An aspartate sits in a loop just before an exposed strand of the target, a universal stress protein from Luteibacter, bringing a negative charge to the edge of a largely hydrophobic site. The binder is a 64-residue minibinder. All structures and binding effects here are model predictions, and experiments might show something different.

Target: MFHHLLVATGSHPRSFRAVCAGLRLAWCTGIPVTILFVVDVSPSGGPASQGSSRDAIAAGERLFARARRIAASLRIGCTCRYGFGSDADSVIAEAMATQDCDLLVLPPPPITKPAAREAGCDV

Starting binder: MSKYKIRSVDGLPRIEREGVEQEYYIYVFAKDEKGKARPFTTDKLRKKAEKRAKELIKILEKMD

A model of the two together, with the target as the first chain:
């Protein structure tokens, strides 16, 4: 039997599709879901780091509002949380442990093929 | 014939759909003797998680 589902999201383009999949899975299994929005706080040589965090929080709030509406209509226990860190895998692992989760839903990594690597050229 | 397949990624069972671009991944964990979900570590824990992933696939197939 399953106990708790974590959906880890962020600014990834497919984040809301992962949220929808997670909510559907929670509905079918009868377990609660935590939606974690990961905010990257990597050190930056640029001036925009705090502005980027505020933009990420705003995006997270929009995602959480949509997710909460769906969870309410399906009567699913839904908790929304932010996670801050420079390494998304570490943020996710910590949340899994803290929330005692045994299922994890992620969006797929971006499909990227760096031209330099694919062509064997450095660009 | 199942639409879903279990693949081991970094020692974790990951459920994938056959023949399509993945819109999301589902990772399935098992708990150790202390009741903690672990990303991997032993063959015993991995086999428990794989069994749980097969159970979850049956649920997913009913959803489809």
């Amino acid at each position: 039997m399953f106990h708790h589902l974590l959906v880890a999201t962020g600014s990834h383009p497919r984040s809301f599709r992962a949220v929808c999949a997670g909510l559907r899975l929670a509905w079918c299994t009868g377990i609660p879901v935590t939606i974690l929005f990961v905010v990257d706080v990597s050190p930056s040589g640029g001036p925009a780091s705090q502005g980027s965090s505020r933009d990420a929080i705003a995006a997270g709030e929009r995602l959480f509002a949509r997710a909460r509406r769906i969870a309410a209509s399906l009567r699913i226990g839904c908790t929304c949380r932010y996670g801050f860190g420079s390494d998304a895998d570490s943020v996710i692992a910590e949340a899994m442990a803290t929330q005692d989760c045994d299922l994890l839903v992620l969006p797929p990594p971006p499909i990227t093929k760096p031209a330099a690597r694919e062509a064997g050229c450095d660009v | 014939m199942s639409k879903y397949k279990i693949r081991s990624v970094d020692g974790l069972p990951r459920i994938e759909r056959e023949g399509v671009e993945q819109e999301y991944y589902i990772y399935v964990f098992a708990k150790d003797e202390k009741g903690k979900a672990r990303p991997f570590t032993t063959d015993k824990l991995r086999k428990k998680a794989e069994k749980r992933a097969k159970e979850l696939i049956k649920i997913l197939e009913k959803m489809d």

That aspartate is the target's Asp102. The binder lays a strand alongside target residues 102 to 106 and rests its helix against the target's Phe2, Leu25 and Cys28. Each variant is made from, and compared with, the best design so far: the incumbent.

## Variant 1: loop and helix

Q: Binder Phe29 packs against target Met96, Asp102 and Leu104, while helix residue Glu50 has no steady contact. How does p.Phe29Tyr/p.Glu50Ile affect recognition?

A: Predicted recognition improves, making this the incumbent. Tyr29 loses Leu104 but keeps the rest. Ile50 and binder Ile6 meet target Val123, so engaging the target's tail may help, though neither edit is isolated.

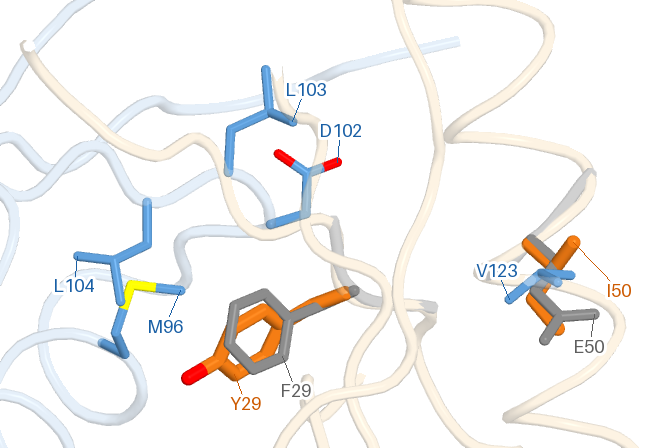
p.Phe29Tyr/p.Glu50Ile near target Met96, Asp102 and Val123, with old side chains gray, new ones orange and target residues blue. Throughout, dashed lines are the polar contacts of just the one model drawn; the text follows the consensus of the predictions, so the two can differ.

## Variant 2: two strands

Q: Binder Arg14 forms a salt bridge with target Glu118, and Tyr27 lies on target Leu104 and Leu106. What is the binding consequence of p.Arg14His/p.Tyr27Trp?

A: Greatly reduced binding is predicted, so the incumbent stays. Trp27 keeps its partners, but His14 has none, and binder Ile6 and Arg7 lose tail contacts. The missing bridge may have steadied that region.

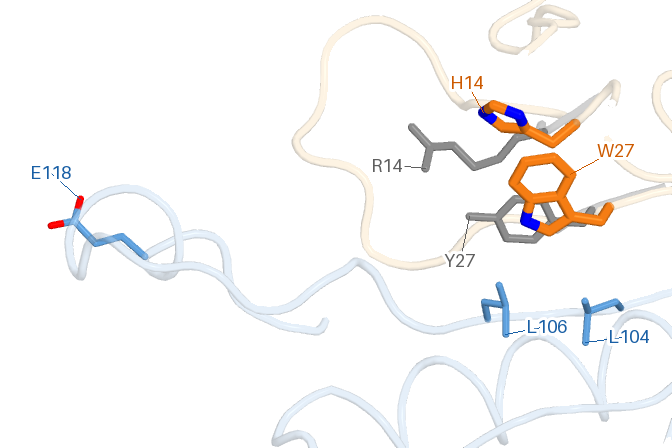
p.Arg14His/p.Tyr27Trp with target Leu104, Leu106 and Glu118.

## Variant 3: position 31

Q: Binder Lys31, on a strand, only grazes target His3 and Asp102. Which way does p.Lys31Arg shift affinity?

A: Upward, the model predicts, and the edit is kept. Arg31 packs against His3, forms salt bridges with target Asp100 and Asp102, and hydrogen-bonds to Asp100's backbone. Its broad guanidinium group probably spans this acidic loop better than lysine's amine.

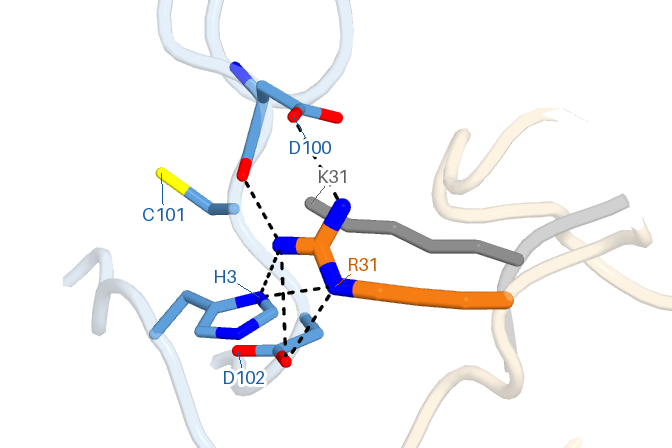
p.Lys31Arg with target His3, Asp100 and Asp102.

## Variant 4: the helix face

Q: Binder Arg52 engages target Phe2, Asp102 and the Met1 backbone, while Leu56 packs against target Phe2, Leu25 and Leu103. Would I regret ordering p.Arg52Lys/p.Leu56Ile?

A: Probably: predicted binding gets worse, and the incumbent stays. Ile56 keeps its partners, whereas Lys52 loses the Met1 hydrogen bond. Lysine's more limited bonding geometry may be the problem.

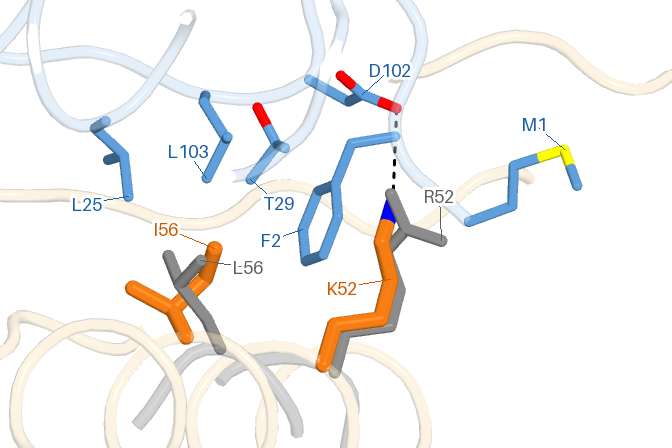
p.Arg52Lys/p.Leu56Ile with target Met1, Phe2, Leu25, Asp102 and Leu103.

## Variant 5: positions 7 and 29

Q: Binder Arg7 touches target Gly120 and Cys121 and pairs with Asp122; Tyr29 rests on target Met96 and Asp102. How does p.Arg7Pro/p.Tyr29Phe change affinity?

A: The prediction lowers it, so neither edit is kept. Phe29 has the same partners, but Pro7 has none. Proline lacks both the charge and a backbone NH, making it the likelier cause.

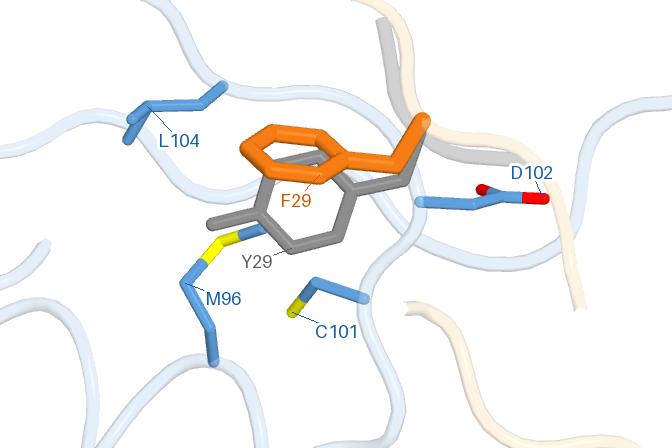
p.Tyr29Phe with target Met96, Asp102 and Leu104.

## Variant 6: the first strand

Q: Binder Ser8 makes a backbone hydrogen bond with target Cys121. Does the binder bind better with p.Ser8Arg?

A: No, it is predicted to bind worse and is dropped. Arg8 loses that bond and merely brushes target Gly120. The bulky side chain may disturb pairing with the tail.

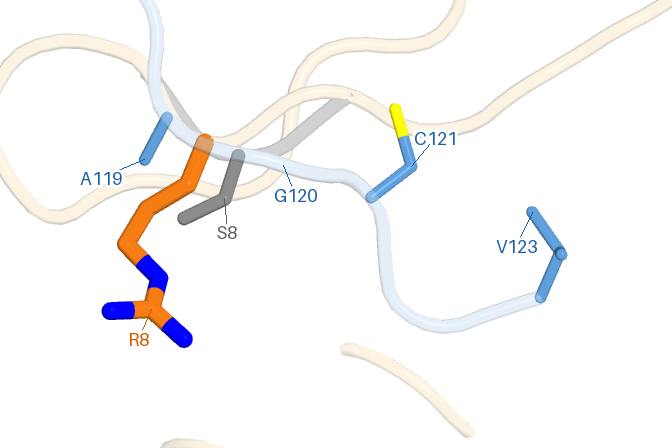
p.Ser8Arg with target Gly120, Cys121 and Val123.

## Variant 7: scattered positions

Q: Binder Glu21 pairs with target Arg14, and Leu56 sits among target Phe2, Leu25 and Leu103. Gly35 and Leu60 skim target Asp100 and Leu25, respectively. What does p.Glu21Ser/p.Gly35Asn/p.Leu56Asn/p.Leu60Met do to recognition?

A: Modelled recognition suffers badly, and the incumbent stays. Ser21 loses the salt bridge, and Asn56 retains only Phe2. A polar amide in this hydrophobic patch is a plausible cause, though not an isolated one.

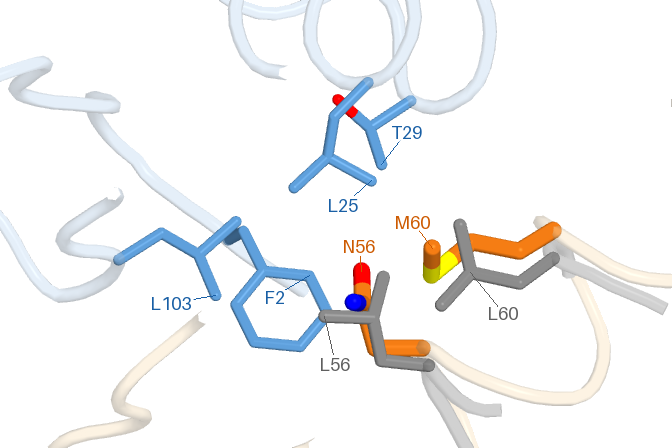
p.Leu56Asn/p.Leu60Met with target Phe2, Leu25 and Leu103.

## Variant 8: positions 22 and 56

Q: Binder Gln22, in a loop, hydrogen-bonds through its backbone to target Arg14, and Leu56 occupies the hydrophobic patch. What follows for binding from p.Gln22Pro/p.Leu56Ile?

A: Predicted binding is essentially unaltered, so the incumbent stays. Both positions keep their contacts. Isoleucine seems acceptable at 56, which points toward Lys52 as the trouble in variant 4.

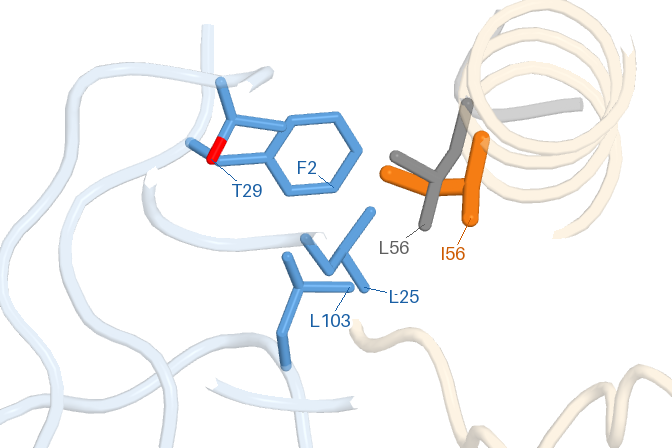
p.Leu56Ile with target Phe2, Leu25 and Leu103.

## Variant 9: a charge reversal

Q: Binder Glu23, in the same loop, lightly touches target Arg14, Arg17, Pro107 and Pro108. In which direction does p.Glu23Lys move affinity?

A: Downward in the model, and the edit is dropped. Lys23 packs against Arg17, and binder Gln22 loses its hydrogen bond. A positive charge beside these arginines is probably repelled.

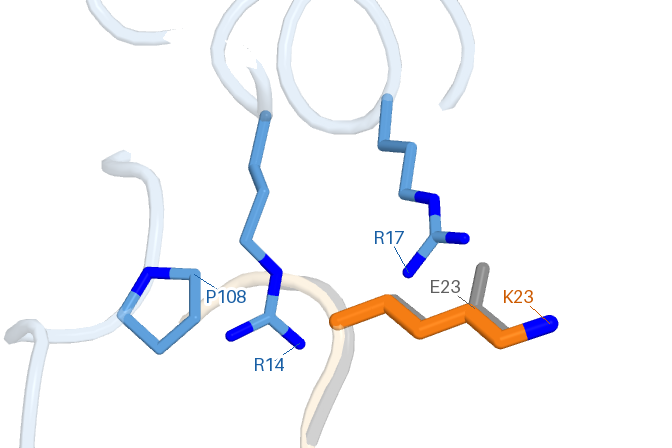
p.Glu23Lys with target Arg14, Arg17 and Pro108.

## Variant 10: an aromatic in the loop

Q: Binder Gln22 meets target Arg14 through its backbone. Is p.Gln22Tyr an order I'd regret?

A: Probably, since predicted binding worsens; the incumbent stays. Tyr22 keeps the same hydrogen bond, so the contacts leave this result unexplained.

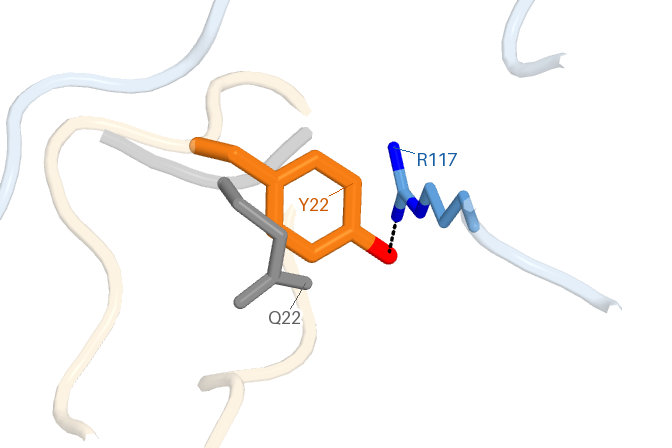
p.Gln22Tyr with target Arg117.

## Variant 11: strand, loop and helix

Q: Binder Arg14 pairs with target Glu118, Glu23 grazes target Arg17 and its surroundings, Tyr24 packs against target Ala18, Ala21 and Val105, and Arg52 bridges to target Asp102. How does p.Arg14Val/p.Glu23Leu/p.Tyr24Phe/p.Arg52Lys change affinity?

A: Computed affinity falls sharply, and nothing is kept. Val14 loses Glu118, Phe24 loses Ala18, and Leu23 gains nothing firm. Lys52 retains even the Met1 bond here. Several losses may add up.

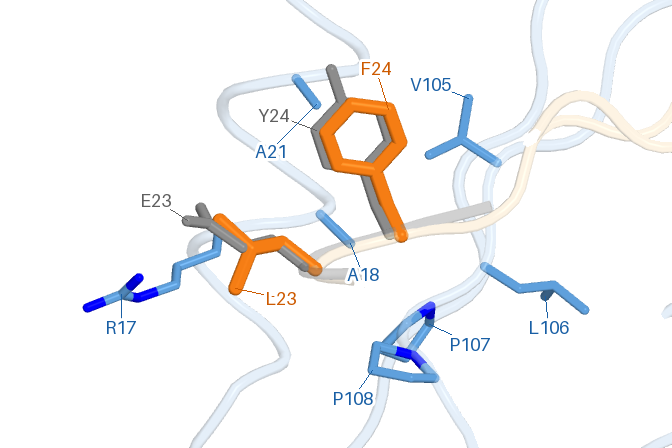
p.Glu23Leu/p.Tyr24Phe with target Arg17, Ala18, Ala21 and Val105.

## Variant 12: branched side chains

Q: Binder Glu21 pairs with target Arg14, Ile26 touches target Leu25, Lys48 has no steady contact, and Leu56 occupies the hydrophobic patch. Does p.Glu21Ile/p.Ile26Val/p.Lys48Gln/p.Leu56Ile bind better?

A: Yes, by prediction, and it becomes the incumbent. Val26 and Ile56 keep their partners, while Ile21 and Gln48 have none. Binder Glu23 now bridges to target Arg17, Val28 reaches target Phe2, and Ala37 packs against target Asp100. The binder may be seated better, but no single edit can take credit.

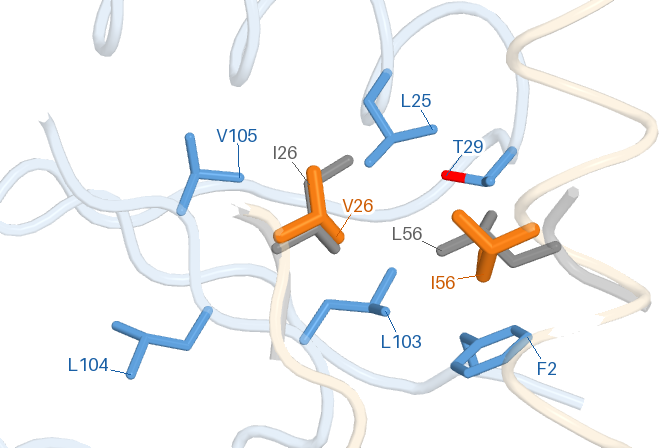
p.Ile26Val/p.Leu56Ile with target Phe2, Leu25, Leu103 and Val105.

## Variant 13: rearranging arginines

Q: Binder Arg7 now has no steady contact, Tyr27 covers target Leu104 and Leu106, and Arg31 and Arg52 both pair with target Asp102. How does p.Arg7Asn/p.Tyr27Arg/p.Arg31His/p.Arg52Val affect recognition?

A: Predicted recognition suffers greatly, so the incumbent stays. Arg27 keeps its partners, but His31 and Val52 form no salt bridges. Leaving the target's aspartates unpaired probably contributes.

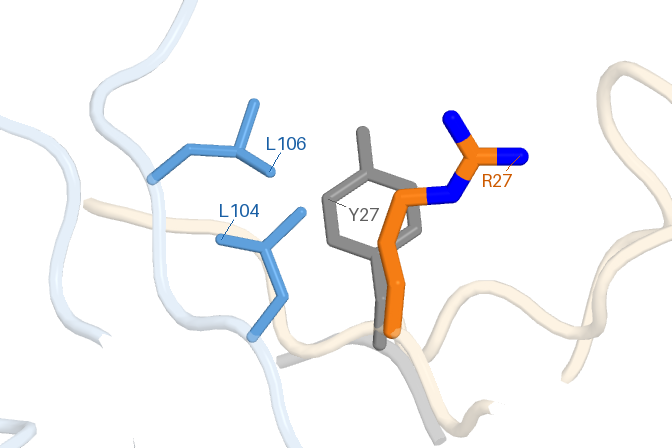
p.Tyr27Arg with target Leu104 and Leu106.

## Variant 14: beside the prolines

Q: Binder Tyr25 pairs its backbone with target Leu106 and packs against target Pro108 and Pro109. What is the binding consequence of p.Tyr25Arg?

A: Reduced binding is predicted, and the edit is dropped. Arg25 gains a salt bridge to target Glu118 and a hydrogen bond to the target's Pro107 backbone, but loses Pro108. An aromatic ring against prolines may be worth more than these polar contacts.

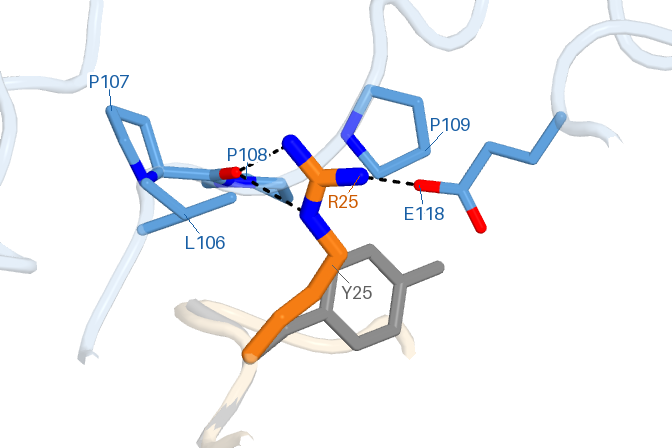
p.Tyr25Arg with target Pro107, Pro108, Pro109 and Glu118.

## Variant 15: proline in the loop

Q: Binder Gln22 now only brushes target Pro108. Which way does p.Gln22Pro shift affinity?

A: Neither way: predicted affinity is about unchanged, and the incumbent stays. Pro22 makes the same glancing contact, suggesting that the glutamine side chain contributes little.

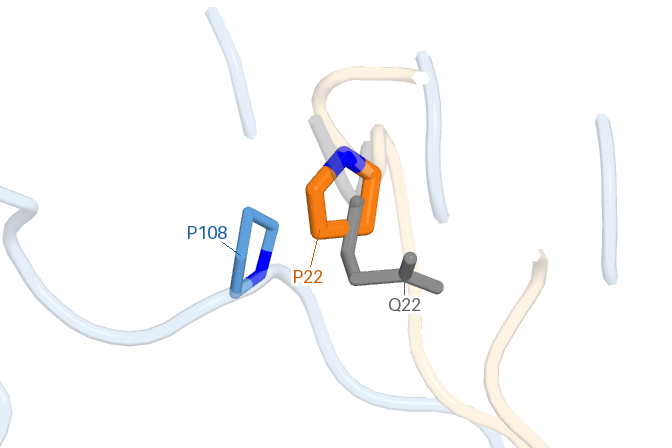
p.Gln22Pro with target Pro108.

## Variant 16: across the interface

Q: Binder Tyr24 covers target Ala18, Ala21 and Val105, and Tyr27 covers target Leu104 and Leu106. Arg31 engages the acidic loop, and Met63 touches target Arg24, Leu25 and Cys28. Would I regret ordering p.Tyr24Leu/p.Tyr27Phe/p.Arg31Tyr/p.Met63Leu?

A: Very likely: predicted binding gets far worse, and nothing is kept. Phe27 holds its contacts, but Leu24 retains only Ala21 and Leu63 loses Leu25. Tyr31 trades salt bridges for hydrogen bonds to target His3 and Asp102. Lost packing and charge may both matter.

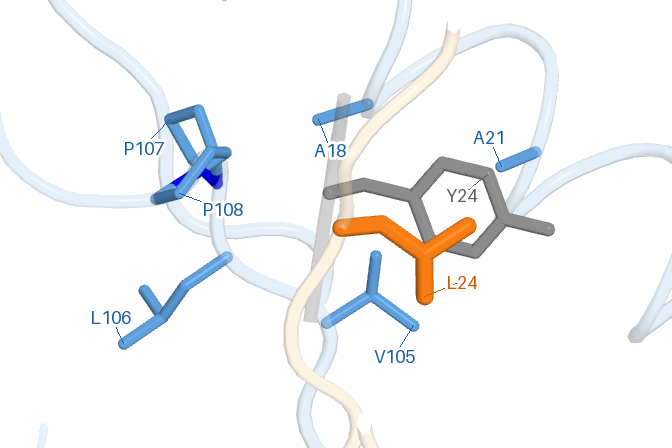
p.Tyr24Leu with target Ala18, Ala21 and Val105.

## Variant 17: positions 9 and 52

Q: Binder Val9 has no steady contact, while Arg52 engages target Met1, Phe2 and Asp102. How does p.Val9Lys/p.Arg52Gln change affinity?

A: The model lowers it sharply, so the incumbent stays. Lys9 finds no partner, and Gln52 keeps only Phe2. Losing the Asp102 salt bridge is the likely cause, though Lys9 could contribute.

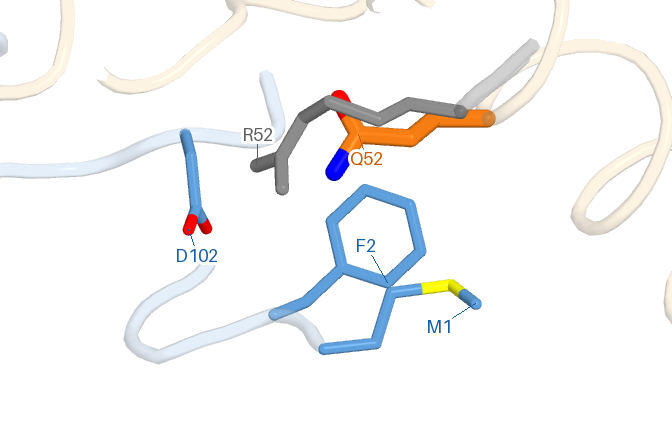
p.Arg52Gln with target Met1, Phe2 and Asp102.

## What this target wants

The best design is variant 12, predicted to bind far better than the start, with a confidently modelled interface. It carries p.Glu21Ile/p.Ile26Val/p.Phe29Tyr/p.Lys31Arg/p.Lys48Gln/p.Glu50Ile/p.Leu56Ile.

Final binder: MSKYKIRSVDGLPRIEREGVIQEYYVYVYARDEKGKARPFTTDKLRKQAIKRAKEIIKILEKMD

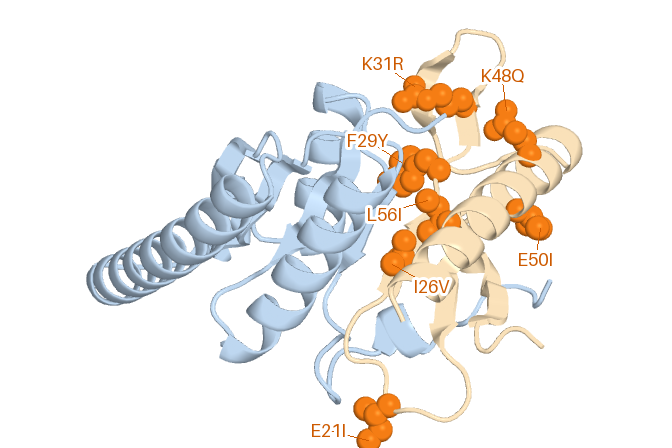
The final complex, with the target pale blue, the binder pale orange and side chains that differ from the start as orange spheres.

The predictions favor a binder whose residues 25, 27 and 29 pair their backbones with target Leu106, Leu104 and Asp102. Tyrosines at binder positions 24, 25, 27 and 29 cover the surrounding nonpolar surface, while Val26, Val28, Ile56 and Met63 pack into the patch formed by target Phe2, Leu25, Cys28 and Leu103. Contacts with the target's tail appear along the way but are not steady in the final model.

They also favor complementary charges: binder Glu23 facing target Arg17, and arginines at binder positions 31 and 52 around target Asp102. Support is clearest for Arg31, which is tested alone; every variant replacing Arg52 fares worse, but each carries other edits.

In the binder, the predictions argue against a positive charge at 23 or 25, bulky residues at 8 or 22 and, less conclusively, a polar residue at 56 or the loss of Arg14 or Tyr24.